Ranking minibinder variants against a Pontibacter STAS/SEC14 protein

The target is a STAS/SEC14 domain-containing protein from Pontibacter: MKHELKNAFGQTYLTIDVIKDKRWIQITWKGYLSEAIIKEGAMAVTQAVSTSELNCILNDMQLVLGPIRSSEWAAVEWAPQVAEAGLKYMALVNTPGAIAETDIATFHTRQEYFQTKVLTSLDAGKEWLRQHCPQKLTKPDLLIR

The starting minibinder is: QNGRLSAKERRLPRALSSVPVRRFSLRFERDFYEEEGNPEALPDVAELEREVEAEERRERAAA

In silico complex, binder last:
């Protein structure tokens, strides 16, 4: 199940994909991203976590052009919100040497609300998530509160 | 779990989201609930989509 967010020019800047086996949400950012559009996309991601009740994100940032100017905001303001929605693990997939690499590292180092790992391929990100993210439970357990 | 939050209760506060984000989120909810076979949430989603459409129309008229 794949959904796209488009910028004012009709270009897809974020894709949100609930993976068929229900183990994680794959999100894909693309292009030049203003702070405002990142904040909009981040809120949509938080809602997707809340609706799906999935605990894991594969965050693919390999197609991002230019800097990510909102990484401090994401670490301080957004991360607690998406953690409250249920997020526990996020694989951060980037391109070494890309302009955004430092901004992604800042988010990884700064946020303290869930576990992250920086990886350089989707396959590595998926492997890390398979170690932490079981298939979605179809029946309640003794989850508290 | 039968005591888990309903779709409405899991929905994030709309006051913190722009109209475009709220429209996307409701579309996502509709498609998710249809794919999961949870039709009980669909009337609530449709009502909120109409409210967002009305708000978008008012914003265009005011611009």

All structures and binding effects described here are computational predictions, not laboratory measurements.

Candidate 1. Problem: Binder Ser18 sits in a loop and only grazes target Glu40. What does p.Ser18Tyr do? Solution: The modelled interaction gets weaker, so the starting design remains the parent sequence, the one on which further changes are made. The candidate has no reliable bound structure, but a bulky aromatic ring may be hard to accommodate in this loop.

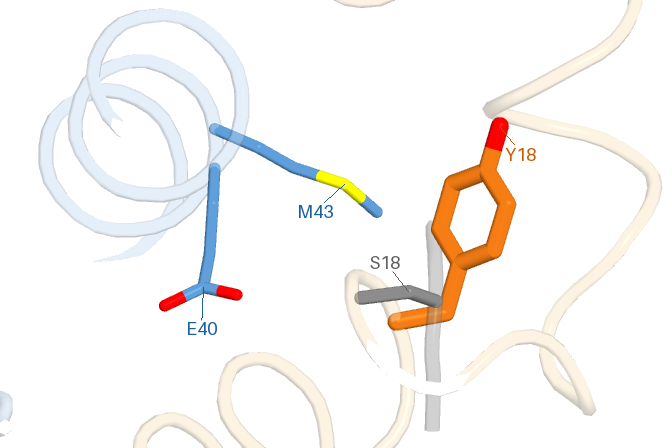
Binder change p.Ser18Tyr near target Glu40 and Met43, with the old side chain in gray, the new one in orange and target residues in blue. These views use one predicted model apiece and draw its polar contacts as dashes; the discussion ignores those that don't recur across predictions.

Candidate 2. Problem: Ser25, in the binder's first helix, rests against target Gln47. How does p.Ser25Val fare? Solution: Predicted binding is about the same, and the change is not kept. Valine touches target Ala44 as well as Gln47. Elsewhere, binder Glu29 gains a hydrogen bond to target Thr51, while binder Val21 loses contact with target Met43. These gains and losses may cancel in this parent sequence.

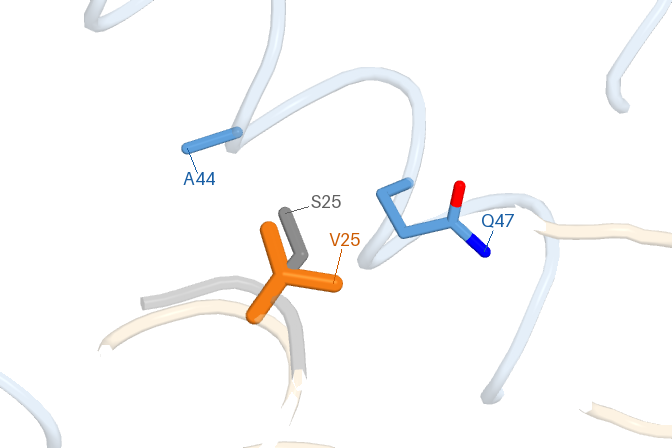
Binder change p.Ser25Val beside target Ala44 and Gln47.

Candidate 3. Problem: Binder loop residue Arg10 hydrogen-bonds to target Ser50 and forms a salt bridge with Glu53. In the binder's first helix, Phe24 covers target His3, Leu5, Ile16 and Ala44, while Phe28 meets target Met1, His3, Val18, Ala48 and Thr51. What follows from p.Arg10Met + p.Phe24Tyr + p.Phe28His? Solution: This is a poorer predicted binder, with no dependable placement, and it is dropped. Removing the charge or making either ring more polar could be responsible.

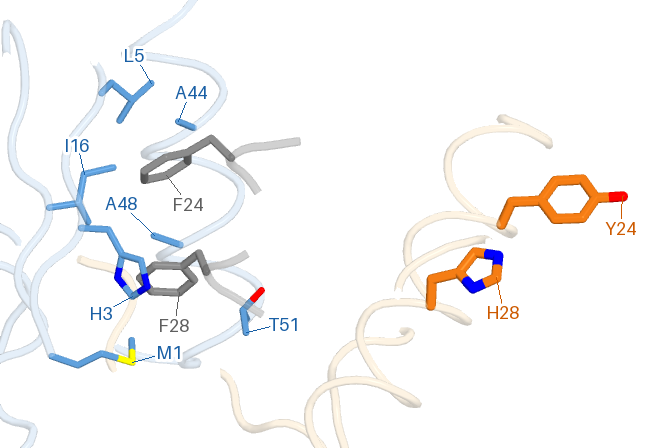
Binder changes p.Phe24Tyr + p.Phe28His laid onto the parent sequence's pose, with target Met1, His3, Leu5, Ile16, Ala44, Ala48 and Thr51.

Candidate 4. Problem: Binder Phe24 bridges the target's strand residues His3, Leu5 and Ile16 and its helical Ala44. What is the effect of p.Phe24Leu? Solution: The candidate is predicted to bind more weakly, so phenylalanine stays. The new contacts are uncertain. Since leucine is also hydrophobic, the result suggests that the ring's reach and flat shape matter here.

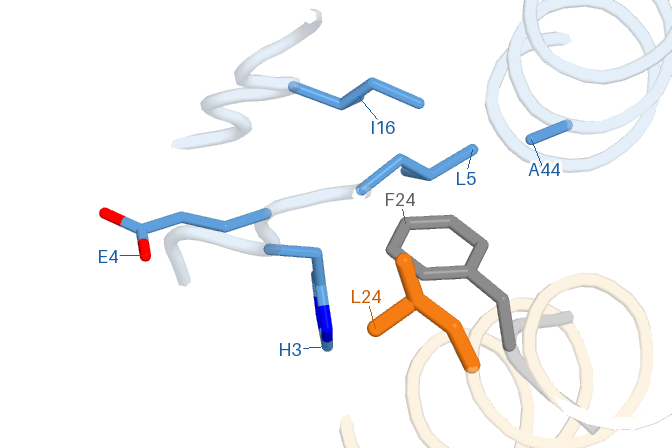
Binder change p.Phe24Leu among target His3, Glu4, Leu5, Ile16 and Ala44.

Candidate 5. Problem: Binder loop residue Ser17 makes only glancing contact with target Met43. What happens with p.Ser17Met? Solution: The modelled interaction gets stronger, and this becomes the parent sequence. Met17 lies against target Gln47, and binder Phe24 now reaches target Ala48, although binder Leu12 loses its backbone hydrogen bond to Gln47. Long, flexible and nonpolar, methionine probably covers surface on the target helix that serine cannot reach.

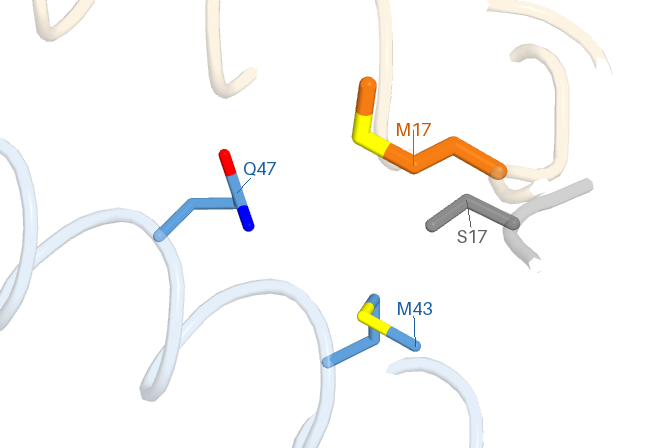
Binder change p.Ser17Met with target Met43 and Gln47.

Candidate 6. Problem: Binder loop residue Leu12 leans on target Gln47. In the binder's first helix, Phe32 contacts target Met1, Thr51 and Ser52, and Glu36 forms a salt bridge with target Lys22. How does p.Leu12Ser + p.Phe32Ser + p.Glu36Trp compare? Solution: It is a far poorer predicted binder and is set aside. No trustworthy bound arrangement emerges. Two large hydrophobic side chains and a charge pair disappear together, and each loss may contribute.

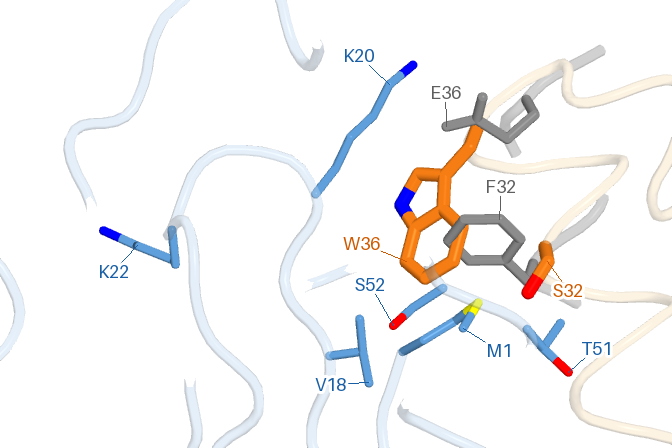
Binder changes p.Phe32Ser + p.Glu36Trp with target Met1, Val18, Lys20, Lys22, Thr51 and Ser52.

Candidate 7. Problem: With Met17 in the binder, its Phe24 touches target His3, Leu5, Ile16, Ala44 and Ala48. What does p.Phe24Leu do in this setting? Solution: The modelled interaction gets much weaker, and the parent sequence stands. Once again the binder cannot be placed with confidence. A loss in both backgrounds supports the idea that leucine is too small or differently shaped for this site.

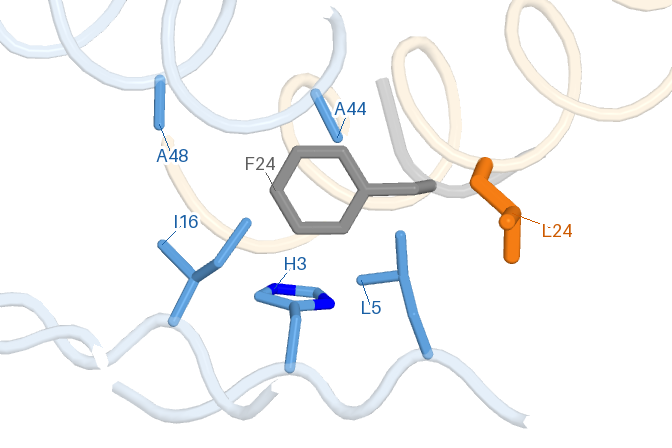
Binder change p.Phe24Leu among target His3, Leu5, Ile16, Ala44 and Ala48.

Candidate 8. Problem: Along the binder's first helix, Pro20, Ser25 and Glu29 touch target Glu40, Gln47 and Thr51, respectively. What comes of p.Pro20Thr + p.Ser25Val + p.Glu29Leu? Solution: The combination is predicted to bind more weakly and is not carried forward. Its bound geometry is unresolved. Val25 alone is neutral in candidate 2, which casts suspicion on the other changes, perhaps the loss of a rigid proline near the start of the helix.

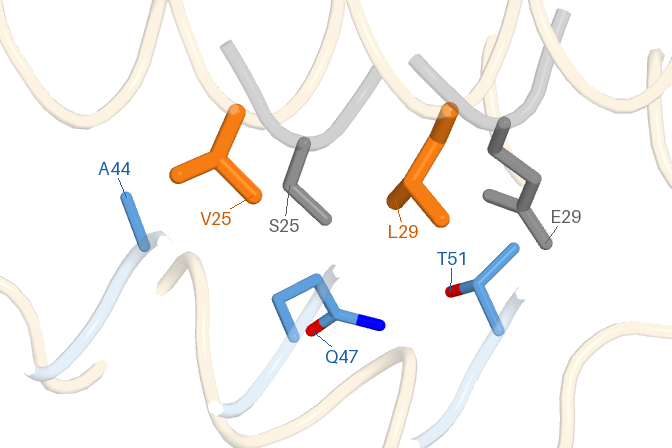
Binder changes p.Ser25Val + p.Glu29Leu beside target Ala44, Gln47 and Thr51.

Candidate 9. Problem: Binder Ser18 brushes target Glu40, while Leu26 and Asp44, in the binder's first and second helices, have no lasting target contact. What does p.Ser18Pro + p.Leu26Ala + p.Asp44Glu do? Solution: It gives a better predicted binder, and all three changes enter the parent sequence. Pro18 sits against target Met43, Ala26 and Glu44 stay off the interface, and binder Asp31 loses contact with target Met1. Proline may stiffen the loop, and glutamate generally suits helices better than aspartate, but no single change can take the credit.

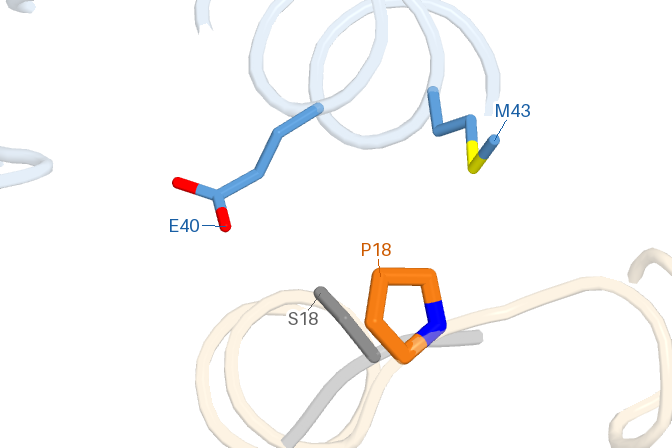
Binder change p.Ser18Pro near target Glu40 and Met43.

Candidate 10. Problem: Tyr33, in the binder's first helix, lies against target Thr51. How does p.Tyr33Ile fare? Solution: The modelled interaction gets weaker, so tyrosine is retained. Ile33 makes no consistent target contact, although binder Val21 and Asp31 pick up target Ala44 and Met1, respectively. The shorter, branched side chain probably cannot reproduce the ring's fit against Thr51.

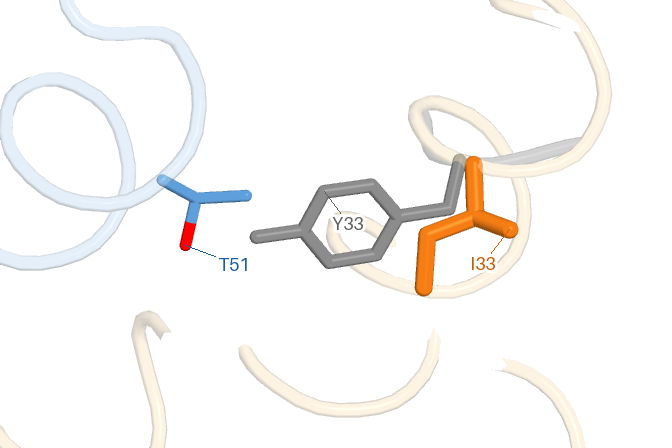
Binder change p.Tyr33Ile with target Thr51.

Candidate 11. Problem: Binder Pro18 meets target Met43, binder Phe28 contacts target Met1, His3, Val18, Ala48 and Thr51, and binder Tyr33 also touches Thr51. What results from p.Pro18Ile + p.Phe28His + p.Tyr33Leu? Solution: The candidate is predicted to bind much more weakly and is discarded. Its position on the target is uncertain. Polar histidine in a largely nonpolar site is a plausible cause, as in candidate 3, but losing the proline or tyrosine could matter too.

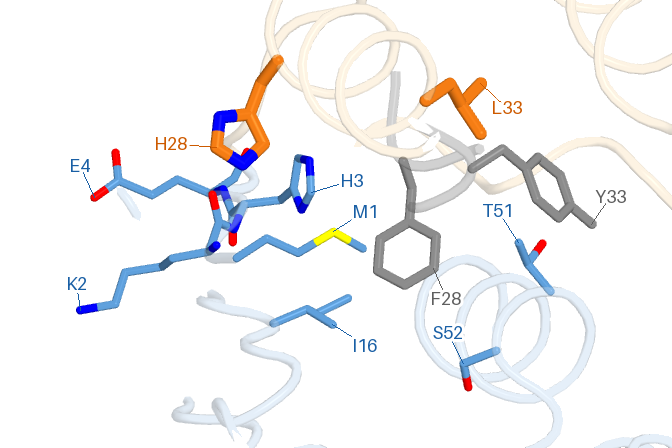
Binder changes p.Phe28His + p.Tyr33Leu laid onto the parent sequence's pose, with target Met1, Lys2, His3, Glu4, Ile16, Thr51 and Ser52.

Candidate 12. Problem: Val21, early in the binder's first helix, nestles against target Glu40 and Met43. What happens with p.Val21Tyr? Solution: A far poorer predicted binder results, and valine stays. There is no reliable complex to inspect, but tyrosine is likely too large for the space between the binder and target helices.

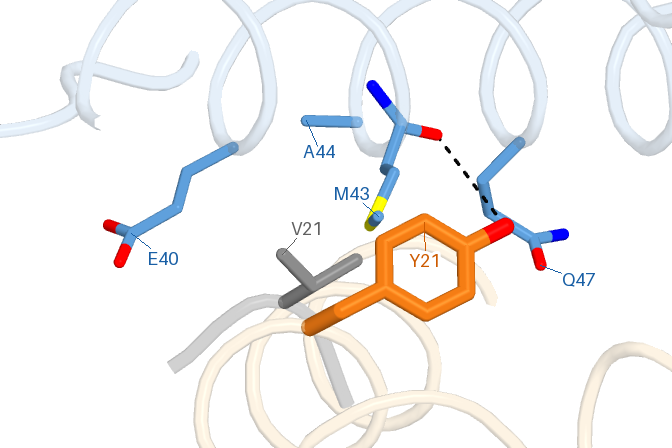
Binder change p.Val21Tyr with target Glu40, Met43, Ala44 and Gln47.

Candidate 13. Problem: Binder loop residue Arg11 skims target Gln47 and Ser50, while Arg27 and Glu29 in the binder's first helix touch target His3 and Thr51, respectively. How does p.Arg11Leu + p.Arg27Ile + p.Glu29Tyr compare? Solution: The modelled interaction gets much weaker, leaving the parent sequence as it is. No clear binding mode appears. Hydrophobic replacements may suit these polar neighbors poorly, though their effects cannot be separated.

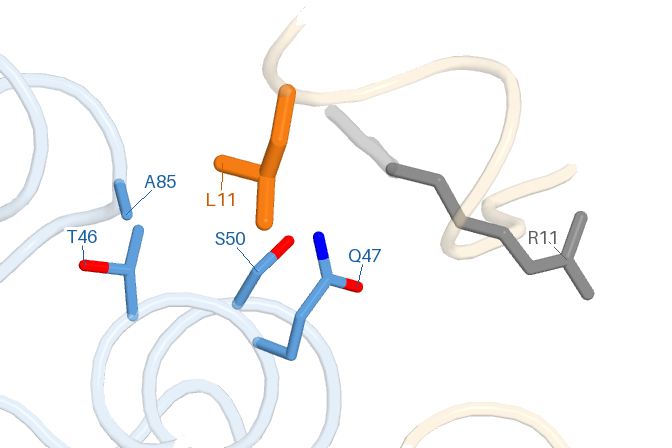
Binder change p.Arg11Leu near target Thr46, Gln47, Ser50 and Ala85.

Candidate 14. Problem: Binder Arg10 lies against target Glu53 in a salt bridge, and its backbone hydrogen-bonds to target Ser50. What is the effect of p.Arg10His? Solution: Predicted binding is essentially unchanged, and arginine remains. His10 gives up those interactions and simply rests on Ser50. The salt bridge may therefore contribute little, as is common for charge pairs exposed to water.

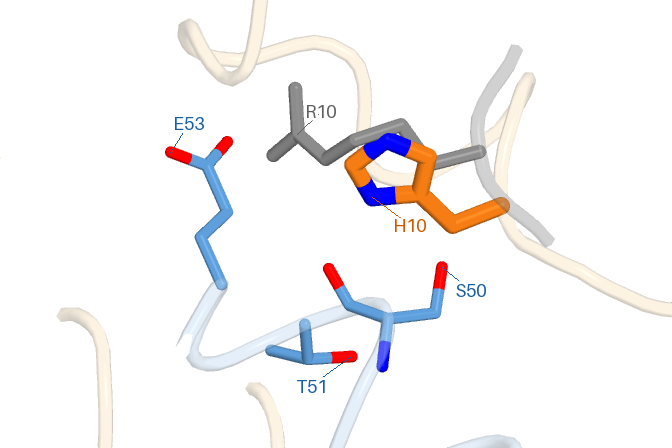
Binder change p.Arg10His beside target Ser50, Thr51 and Glu53.

Candidate 15. Problem: Binder Tyr33 still rests on target Thr51. What does p.Tyr33Trp do? Solution: This candidate is predicted to bind far more weakly and is not kept. Trp33 hardly meets Thr51, while binder Pro20 gains contact with target Glu40. Together with the isoleucine result, this suggests that tyrosine's particular shape matters more than bulk, although the contacts do not explain so large a drop.

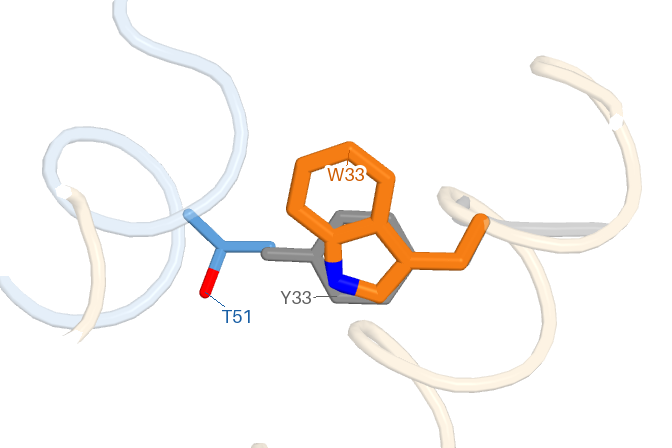
Binder change p.Tyr33Trp with target Thr51.

Candidate 16. Problem: In the current parent sequence, binder Ser25 both touches and hydrogen-bonds to target Gln47. How does p.Ser25Val fare here? Solution: The modelled interaction gets much stronger, and the change is carried forward. Val25 lies against Gln47 without the hydrogen bond, and binder Glu29 loses contact with target Thr51. These contacts do not account for the gain. Because the same change is neutral in candidate 2, its value seems to depend on the changes adopted since, perhaps the binder's Met17 and Pro18.

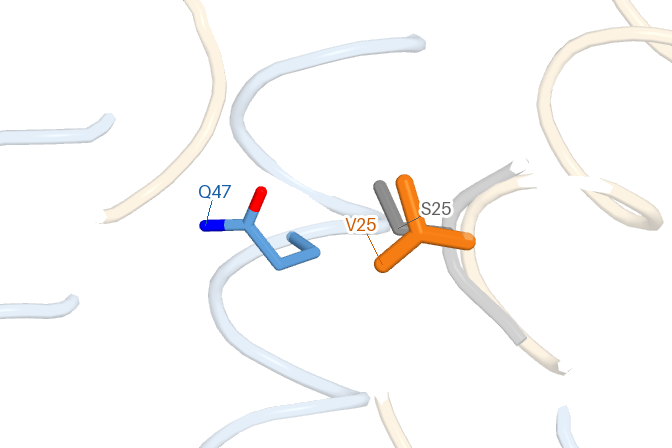
Binder change p.Ser25Val beside target Gln47.

Candidate 17. Problem: Binder Arg27 now only grazes target His3, while Arg22 in the same binder helix and Asn38 in the following loop have no stable target contact. What comes of p.Arg22Gln + p.Arg27Asp + p.Asn38Asp? Solution: The candidate is predicted to bind more tightly, and all three changes are kept. Asp27 makes a backbone hydrogen bond to target His3, while Gln22 and Asp38 remain off the interface. Binder Val21 gains target Ala44, and binder Met17 loses target Gln47. The new bond or the more negative overall charge may help, but neither is tested alone.

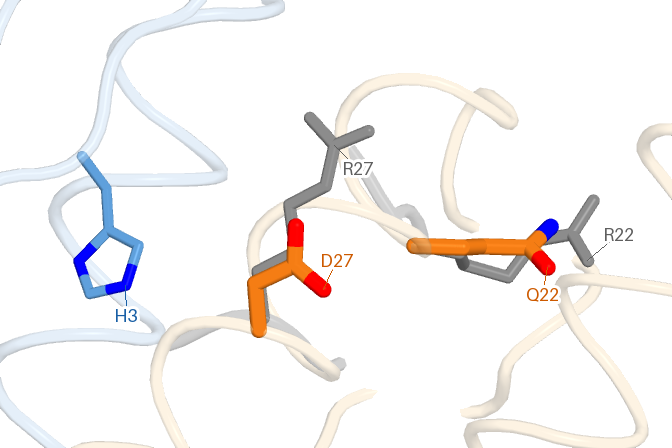
Binder changes p.Arg22Gln + p.Arg27Asp with target His3.

Candidate 17 ranks highest overall and is a far better predicted binder than the starting design, with a confidently modelled interface. It carries p.Ser17Met + p.Ser18Pro + p.Arg22Gln + p.Ser25Val + p.Leu26Ala + p.Arg27Asp + p.Asn38Asp + p.Asp44Glu.

Its sequence is: QNGRLSAKERRLPRALMPVPVQRFVADFERDFYEEEGDPEALPEVAELEREVEAEERRERAAA

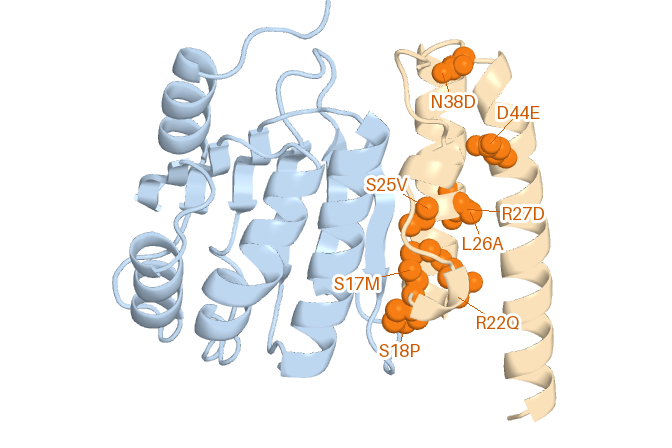
The whole final complex, with the target in pale blue, the binder in pale orange and side chains that differ from the start as orange spheres.

For this target, the predictions favor a binder helix with an aromatic face. Binder Phe24 and Phe28 span the target's strands and helix, around His3, Leu5, Ile16, Val18, Ala44 and Ala48, while binder Phe32 and Tyr33 continue that face around target Thr51. Single changes support phenylalanine at 24 and tyrosine at 33, whereas the case for Phe28 and Phe32 rests on contacts and combined changes. Alongside them, binder Asp27 and Asp31 hydrogen-bond to target His3, and binder Glu36 pairs with target Lys22, though the separate worth of these links is unknown.

Against target Met43 and Gln47, the predictions favor nonpolar binder side chains: compact valines at 21 and 25, with Leu12, Met17 and Pro18 in the preceding loop. Val25 shows its benefit only in a sequence already changed elsewhere, so a neutral change can be worth retesting. Binder position 10 accepts histidine as well as arginine. The predictions argue against tyrosine at binder positions 18 and 21, leucine at 24, isoleucine or tryptophan at 33 and, less certainly, polar replacements for the phenylalanines.